# Design review: a minibinder for a Nocardioides YbaB/EbfC family DNA-binding protein

Target sequence: MDIESITRDAEARLEAVAAMQSELQELRGRAQNRSGNVRVEVNPAGALLDLHLSESARDLAADQLAVEILRTVREAQVSVAADMRRIVGGLVPEERLAALSEGRIPDSTMRSVDEELANLRALRGQGR

Starting binder, 86 residues: SRIDRLKERADELLDQLENKLEEFEEFQAKSGSDDDDDDSDDDDDDDVVVIMRRAKQQEMLLKILINLIRLIIIADVLEKIEEIEQ

Co-folded model of the target and the binder:
């Protein structure tokens, strides 16, 4: 494989990452409670984008309605997180996805990146 | 050349990664001091703070992951080019 083919393949892979990033940004998490009188939509960061309360939601006491809204928001956030994991899982090994779900950066990813970046820095030092 | 542009891109991504990791560590340090009571899974009122913290954490980690994926792709390409030029 020649250098032109390798760089073209890399550009295609980077474009696939850009497409994935766009898909992730367009994701929405949606949920409703059992009665369907509370419906929500969140973005990938988990921020509330839309809240719909039907007329039957007014039959709930205010504190019960607040509980239903918060529970439904949590369900929507779980939904969008699952969709994000599915989309990223096509490009990232499962052990890296598990670490991210736990709120940490995978050790194997950092070791691999550190090794490659040390090589890149050595090459750049020679070019500079 | 394309190779020089890839090396410059990798250097930019390294700087961005270091900045994002520092921001993440600062976020974790602030949230950790406020987050001692998170083992109460049955309390819905505590979920508001947990939900907002988790969403911000996931946003920050997603940005880091995307940066890392791009770095891995560029590093792999440059390694392959080095093998050919040997």
């Amino acid at each position: 494989m020649d250098i032109e083919s390798i760089t073209r393949d890399a550009e295609a892979r980077l474009e696939a990452v850009a497409a994935m990033q766009s898909e992730l940004q367009e994701l929405r998490g949606r949920a409703q409670n059992r009665s369907g009188n509370v419906r929500v939509e969140v973005n990938p960061a988990g921020a509330l984008l839309d809240l719909h309360l039907s007329e039957s939601a007014r039959d709930l006491a205010a504190d019960q309605l607040a509980v239903e809204i918060l529970r439904t928001v949590r369900e929507a956030q779980v939904s969008v997180a699952a969709d994000m994991r599915r989309i990223v899982g096509g490009l990232v090994p499962e052990e890296r996805l598990a670490a991210l779900s736990e709120g940490r950066i995978p050790d194997s990813t950092m070791r691999s990146v550190d090794e490659e970046l040390a090589n890149l820095r050595a090459l750049r030092g020679q070019g500079r | 050349s394309r190779i020089d542009r890839l090396k410059e891109r990798a250097d930019e991504l390294l700087d961005q990664l270091e900045n994002k990791l520092e921001e993440f560590e600062e976020f974790q340090a602030k949230s950790g001091s406020d987050d001692d009571d998170d083992d109460s899974d049955d309390d819905d009122d505590d979920d508001v703070v947990v939900i907002m913290r988790r969403a911000k954490q996931q946003e920050m980690l997603l940005k880091i992951l995307i940066n890392l994926i791009r770095l891995i792709i560029i590093a792999d390409v440059l390694e392959k080019i080095e093998e050919i030029e040997q």

The site on this YbaB/EbfC protein was mostly helical. The binder's second helix ran along target residues Ile3 to Gln21 and also met Ala45, Arg74, Leu100 and Ile105. Its first helix, joined to the second by an acidic loop, lay mainly against the target's C-terminal region. All structures and outcomes here were computed predictions, and none was measured in a laboratory.

Each candidate carried swaps in the binder and was compared with the incumbent, the best design up to that point.

## 1. R54K/E59Q/K80E

R54K/E59Q/K80E left predicted binding about the same. In the binder's second helix, position 54 still had no steady partner, and Gln59 met target Ala45 as glutamate had. Glu80 stayed against target Ile6 and removed a positive charge near target Arg13, but the set brought no net benefit and was dropped.

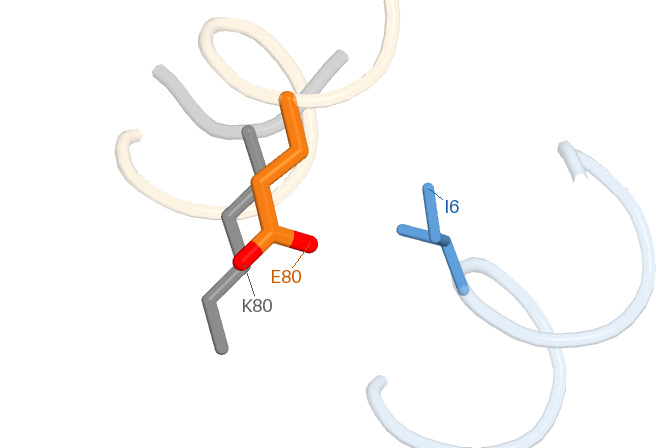
K80E beside target Ile6, with the old side chain gray, the new one orange and the target residue blue. In every panel, a dashed line is a polar contact in that particular model; the text counts only contacts that most of the models share.

## 2. L65E

With L65E, predicted binding was stronger, and this candidate became the incumbent. Leu65, midway along the binder's second helix, had rested on target Leu100. Glutamate kept that contact and added a salt bridge to target Arg96 and a hydrogen bond to target Thr109. It probably suited this mixed surface because its methylenes could pack while its carboxylate reached polar partners.

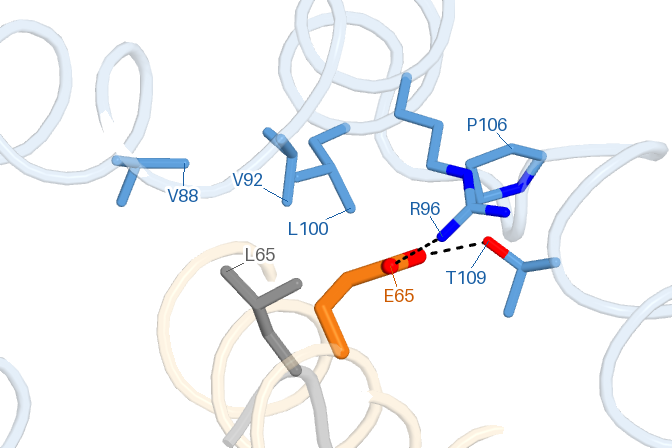
L65E among target residues including Arg96, Leu100 and Thr109.

## 3. V48T

V48T made no appreciable difference to predicted binding and was not kept. At the start of the second helix, threonine traded valine's contact with target Val73 for packing against target Leu70 and a hydrogen bond to its backbone, apparently an even exchange.

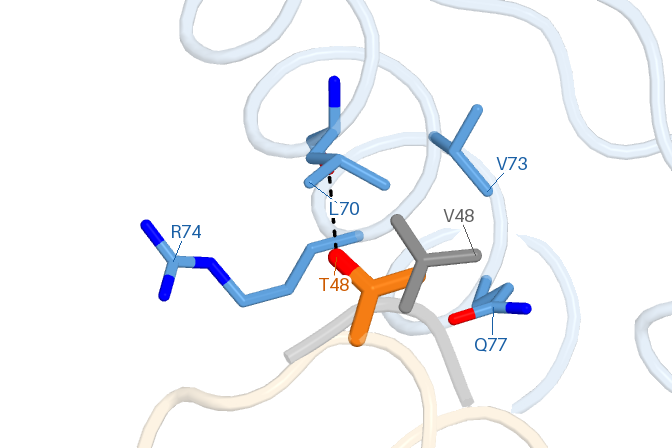
V48T with target Leu70, Val73, Arg74 and Gln77.

## 4. K7M

Predicted binding grew stronger with K7M, which was carried forward. In the binder's first helix, Lys7 had only grazed target Leu123, whereas methionine lay against target Arg124. An uncharged, flexible chain plausibly fitted beside arginine better than another positive charge. Elsewhere, binder Asp46 gained a backbone hydrogen bond to target Arg74, and binder Arg2 lost its salt bridge to target Glu11.

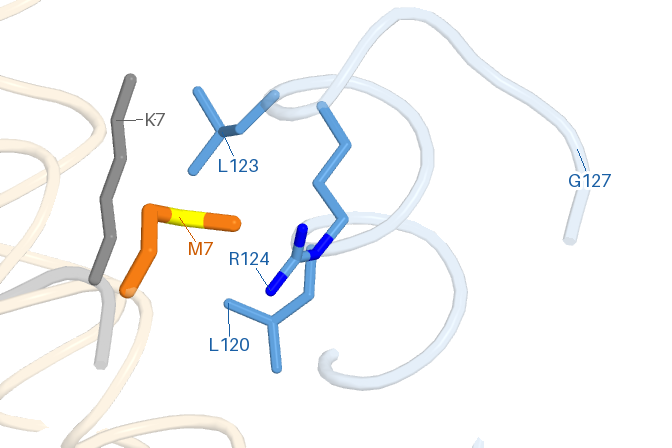
K7M with target Leu120, Leu123, Arg124 and Gly127.

## 5. L17M/L61W/D76W

L17M/L61W/D76W made predicted binding far weaker, so the incumbent stayed. Binder Met17 still met target Val113, but Trp61 exchanged target Gly103 and Arg104 for Arg96 and Pro106, and binder Trp76 forfeited aspartate's salt bridge to target Arg13. The binder also shifted. Added bulk or the lost charge pair could have been responsible, but the swaps were not separated.

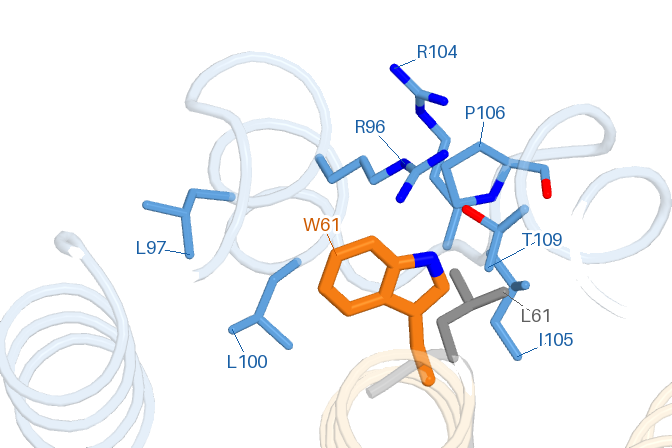
L61W among target residues including Arg96, Leu100, Ile105 and Pro106.

## 6. I64H

Predicted binding was far weaker with I64H, which was discarded. Binder Ile64, in the second helix, had only brushed target Thr109, too little contact to explain the drop. The variant could not be placed reliably on the target, leaving histidine's contacts unknown. A polar ring may have disturbed the binder's own packing.

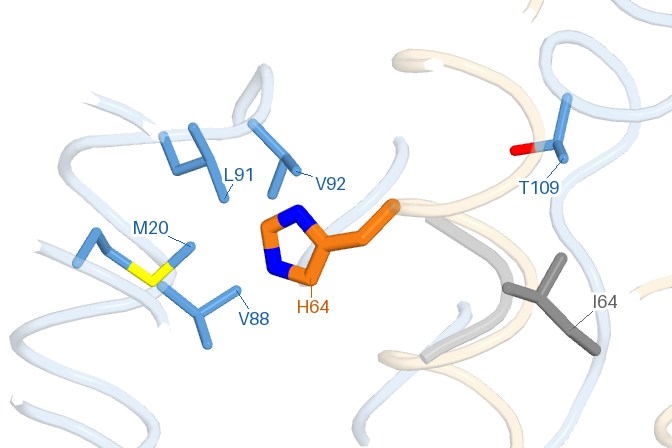
I64H laid onto the earlier design's pose, with target Met20, Val88, Leu91, Val92 and Thr109.

## 7. A10G/Q57I/I84A

A10G/Q57I/I84A gave weaker predicted binding and was not adopted. Glycine at binder position 10 lost the first-helix contact with target Leu120, while position 57 stayed against target Gly103. Near the binder's end, Ile84 had leaned on target Asp2 and Ile3, but alanine only skimmed that region. Reduced packing at either shortened side chain was a plausible cause.

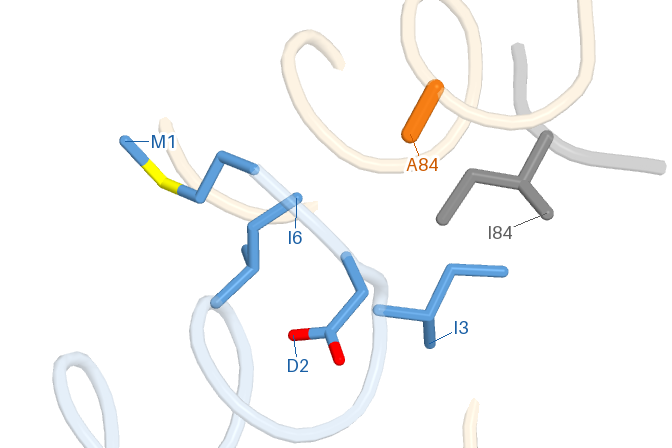
I84A with target Met1, Asp2, Ile3 and Ile6.

## 8. L21F/E82T/I84F

After L21F/E82T/I84F, predicted binding was essentially unchanged, and the incumbent stood. Binder Phe21 reached target Ile105 and Val113 as well as Met110. Position 82 remained on target Leu123, and position 84 on target Asp2 and Ile3. Losses elsewhere, including binder Leu17's contact with target Val113, may have offset the wider reach.

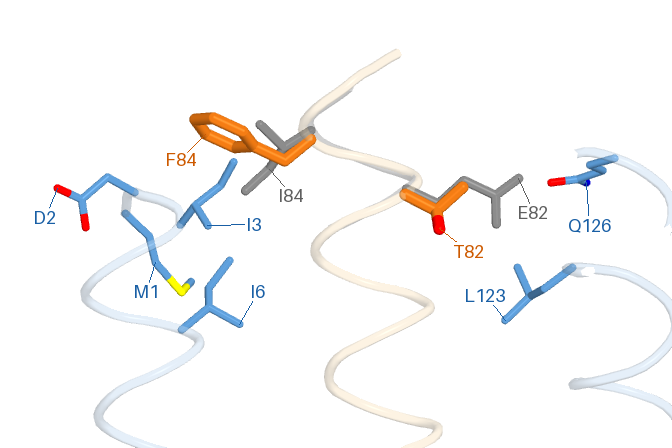
I84F and E82T with target residues including Asp2, Ile3, Leu123 and Gln126.

## 9. E65R

E65R left predicted binding far weaker, so glutamate was retained. Arginine lost the links to target Arg96, Leu100 and Thr109, and made only glancing contact with target Ile105 as the binder moved. Repulsion from Arg96 would fit the order seen at this position: glutamate ahead of leucine, with arginine faring poorly.

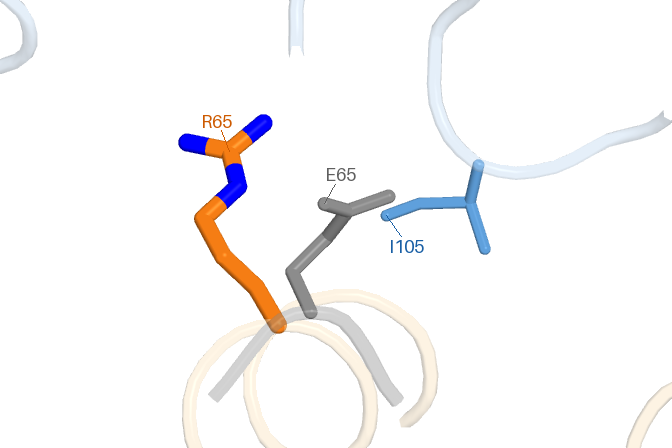
E65R near target Ile105, with the old binder laid onto the new pose.

## 10. R70P

Far weaker predicted binding followed R70P, which was rejected. Binder Arg70 had lain across target Leu14 and Val17 and hydrogen-bonded to Gln21. Proline kept only Val17, and the binder changed position. Because proline lacks a backbone amide hydrogen, it probably strained the second helix as well as removing those contacts.

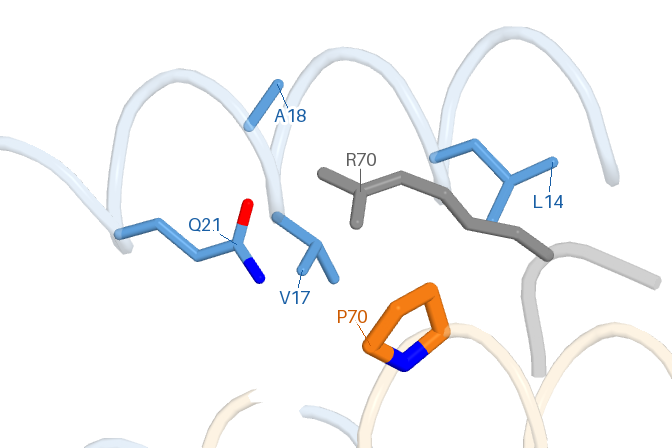
R70P with target Leu14, Val17, Ala18 and Gln21.

## 11. L21W/M52Q/L68S

Predicted binding was weaker for L21W/M52Q/L68S, and the incumbent remained. Binder position 21 moved from target Met110 to Ile105, and position 52 kept target Gly46 but lost Ala47. Binder Leu68 had nestled against target Thr109, Ser112 and Val113, a patch that serine hardly reached. Lost hydrophobic packing was a likely factor, though no swap was isolated.

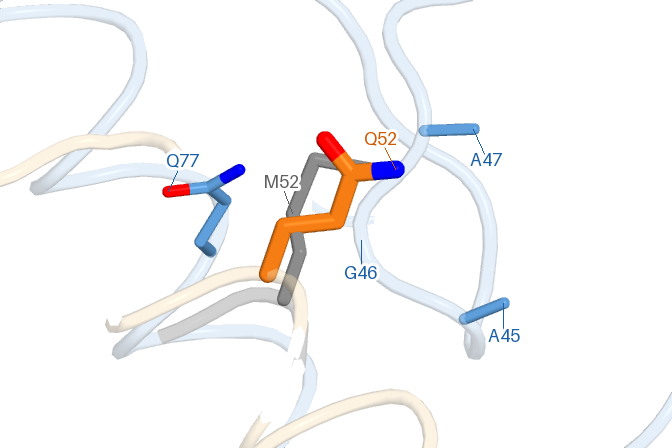
M52Q with target Ala45, Gly46, Ala47 and Gln77.

## 12. D11E/Q57I/A75V

D11E/Q57I/A75V produced stronger predicted binding, and all three swaps entered the incumbent. Binder Glu11 preserved the salt bridge to target Arg124, and binder Ile57 the contact with target Gly103. Binder Ala75 had scarcely reached target Glu116, whereas valine sat against Glu116, Asn119 and Leu120. That fuller packing offered a plausible explanation, but valine was never tried alone, and binder Met7 and Leu14 also gained contact with target Leu120.

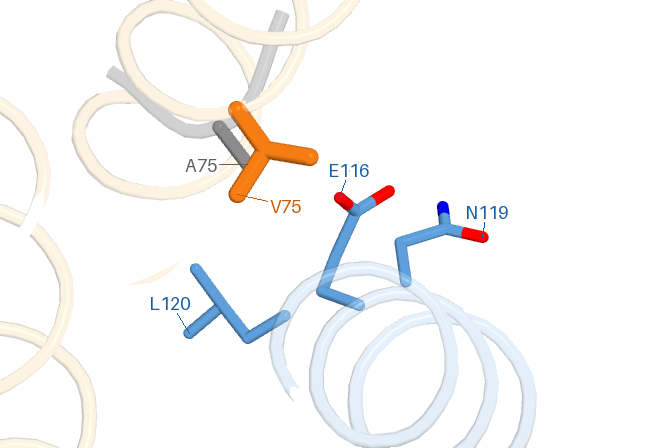
A75V with target Glu116, Asn119 and Leu120.

## 13. E85R

E85R had little effect on predicted binding and was set aside. At the tip of the second helix, glutamate had only grazed target Ile3, and arginine found no steady partner, suggesting that charge mattered little there.

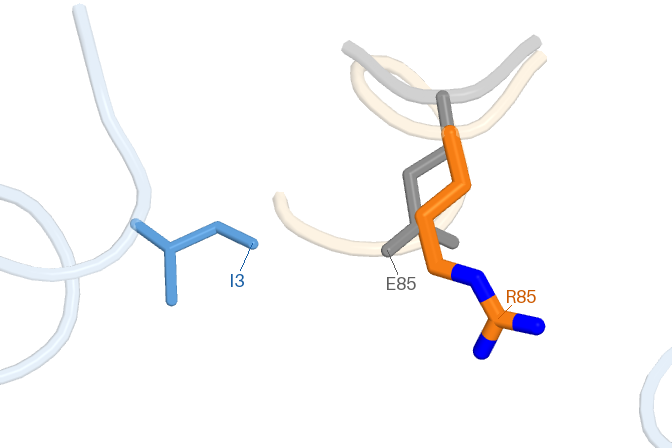
E85R with target Ile3.

## 14. E82I

Predicted binding held level with E82I, which was not kept. Late in the second helix, isoleucine maintained contact with target Leu123 but gave up a hydrogen bond to target Gln126. That bond therefore appeared dispensable.

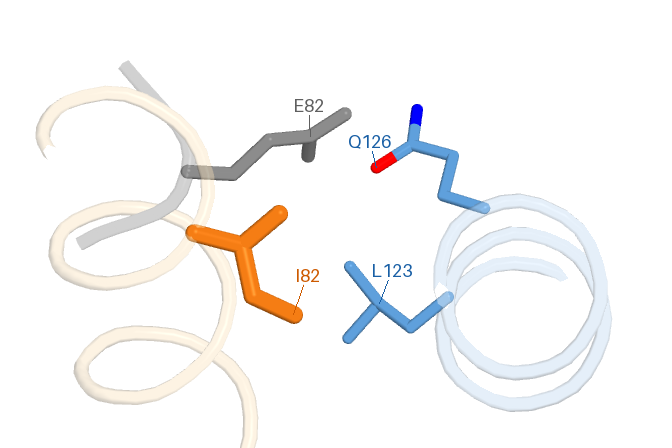
E82I with target Leu123 and Gln126.

## 15. D44L

D44L left predicted binding much as before, and the incumbent stayed. Asp44, in the binder's loop, had no steady target contact, and leucine merely brushed target Arg74, probably burying too little surface to matter.

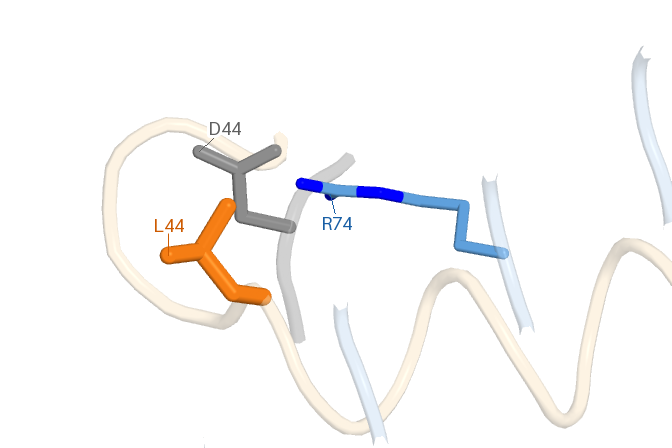
D44L with target Arg74.

## 16. A10G

With A10G alone, predicted binding was about the same, and alanine was retained. Removing its methyl group loosened the first helix's contact with target Leu120 at no evident cost. Since Q57I had also proved tolerable, I84A became the likeliest cause of candidate 7's decline, although the backgrounds differed.

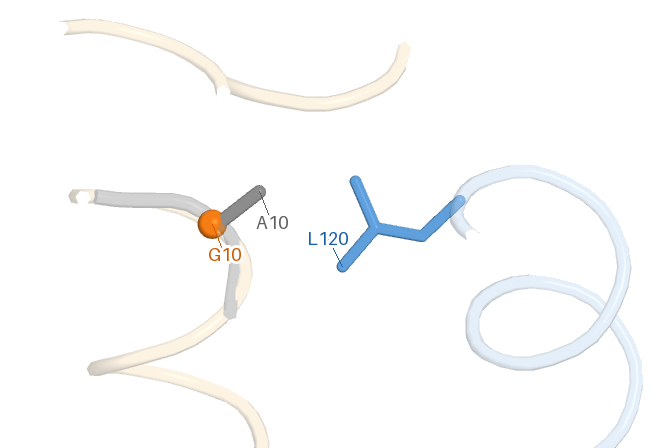
A10G with target Leu120.

## 17. I57T

No clear change in predicted binding came from I57T, so isoleucine stayed. Threonine met Gly103 in a target loop, as isoleucine and glutamine had. This second-helix position seemed to accept polar and nonpolar side chains alike.

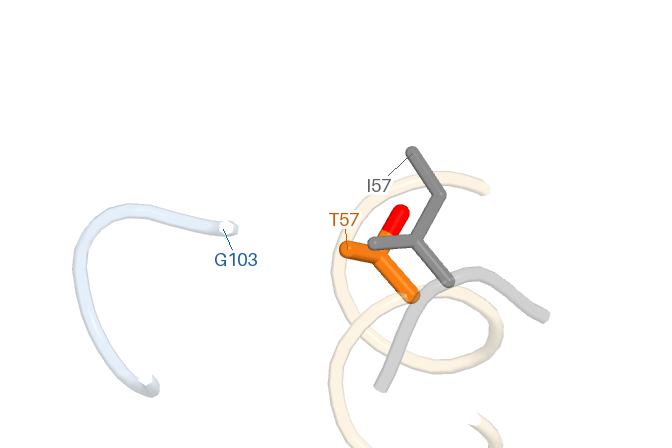
I57T with target Gly103.

## 18. G32A

G32A left predicted binding effectively unchanged and was not carried forward. Neither residue, at the far end of the binder's first helix, made steady contact with the target.

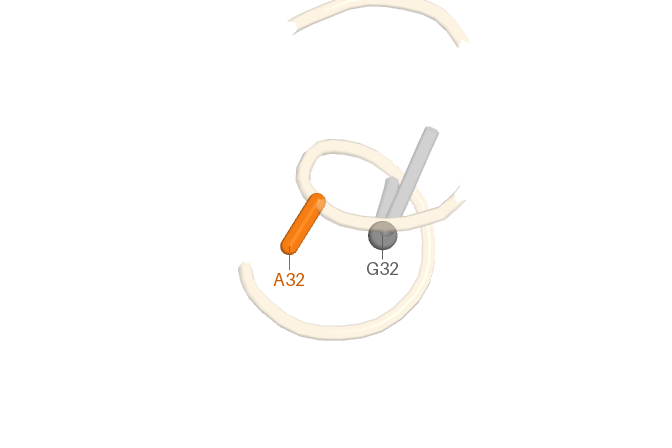
G32A, with no target residue close enough to be drawn.

## The resulting design

The best design was candidate 12: SRIDRLMERAEELLDQLENKLEEFEEFQAKSGSDDDDDDSDDDDDDDVVVIMRRAKIQEMLLKIEINLIRLIIIVDVLEKIEEIEQ

It carried K7M/D11E/Q57I/L65E/A75V. Its predicted binding was far stronger than the starting binder's, and its interface was modelled with confidence.

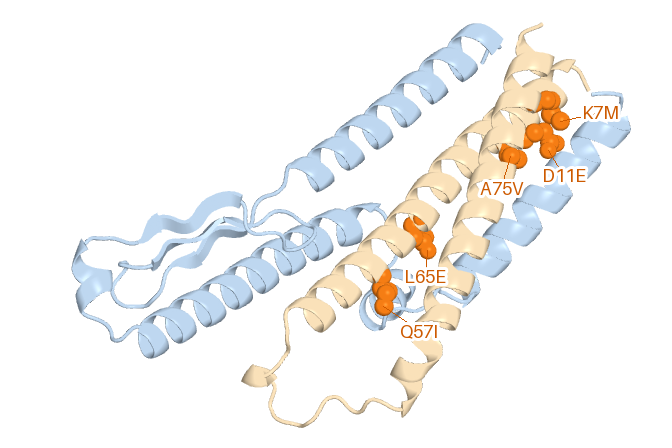
The final complex, with the target pale blue, the binder pale orange and side chains that differ from the start as orange spheres.

## What this target wants from a binder

The predictions favored an intact second helix as the main binding surface. The clearest preference was glutamate at binder position 65, facing target Arg96 and Thr109. On the first helix, they favored methionine over lysine at position 7, beside target Arg124, which also paired with either acidic residue at binder position 11. Binder Arg70 linked target Leu14, Val17 and Gln21, though only proline was tried in its place.

Grouped swaps pointed more tentatively to leucine at binder positions 61 and 68, valine at 75, aspartate at 76 opposite target Arg13, and a large hydrophobic residue at 84 against target Ile3. Binder positions 10, 32, 44, 48, 57, 82 and 85 tolerated the single swaps tried.

The predictions argued most strongly against arginine at 65, histidine at 64 and proline at 70. With less certainty, they also disfavored tryptophans at 61 and 76 and small side chains at 68 and 84.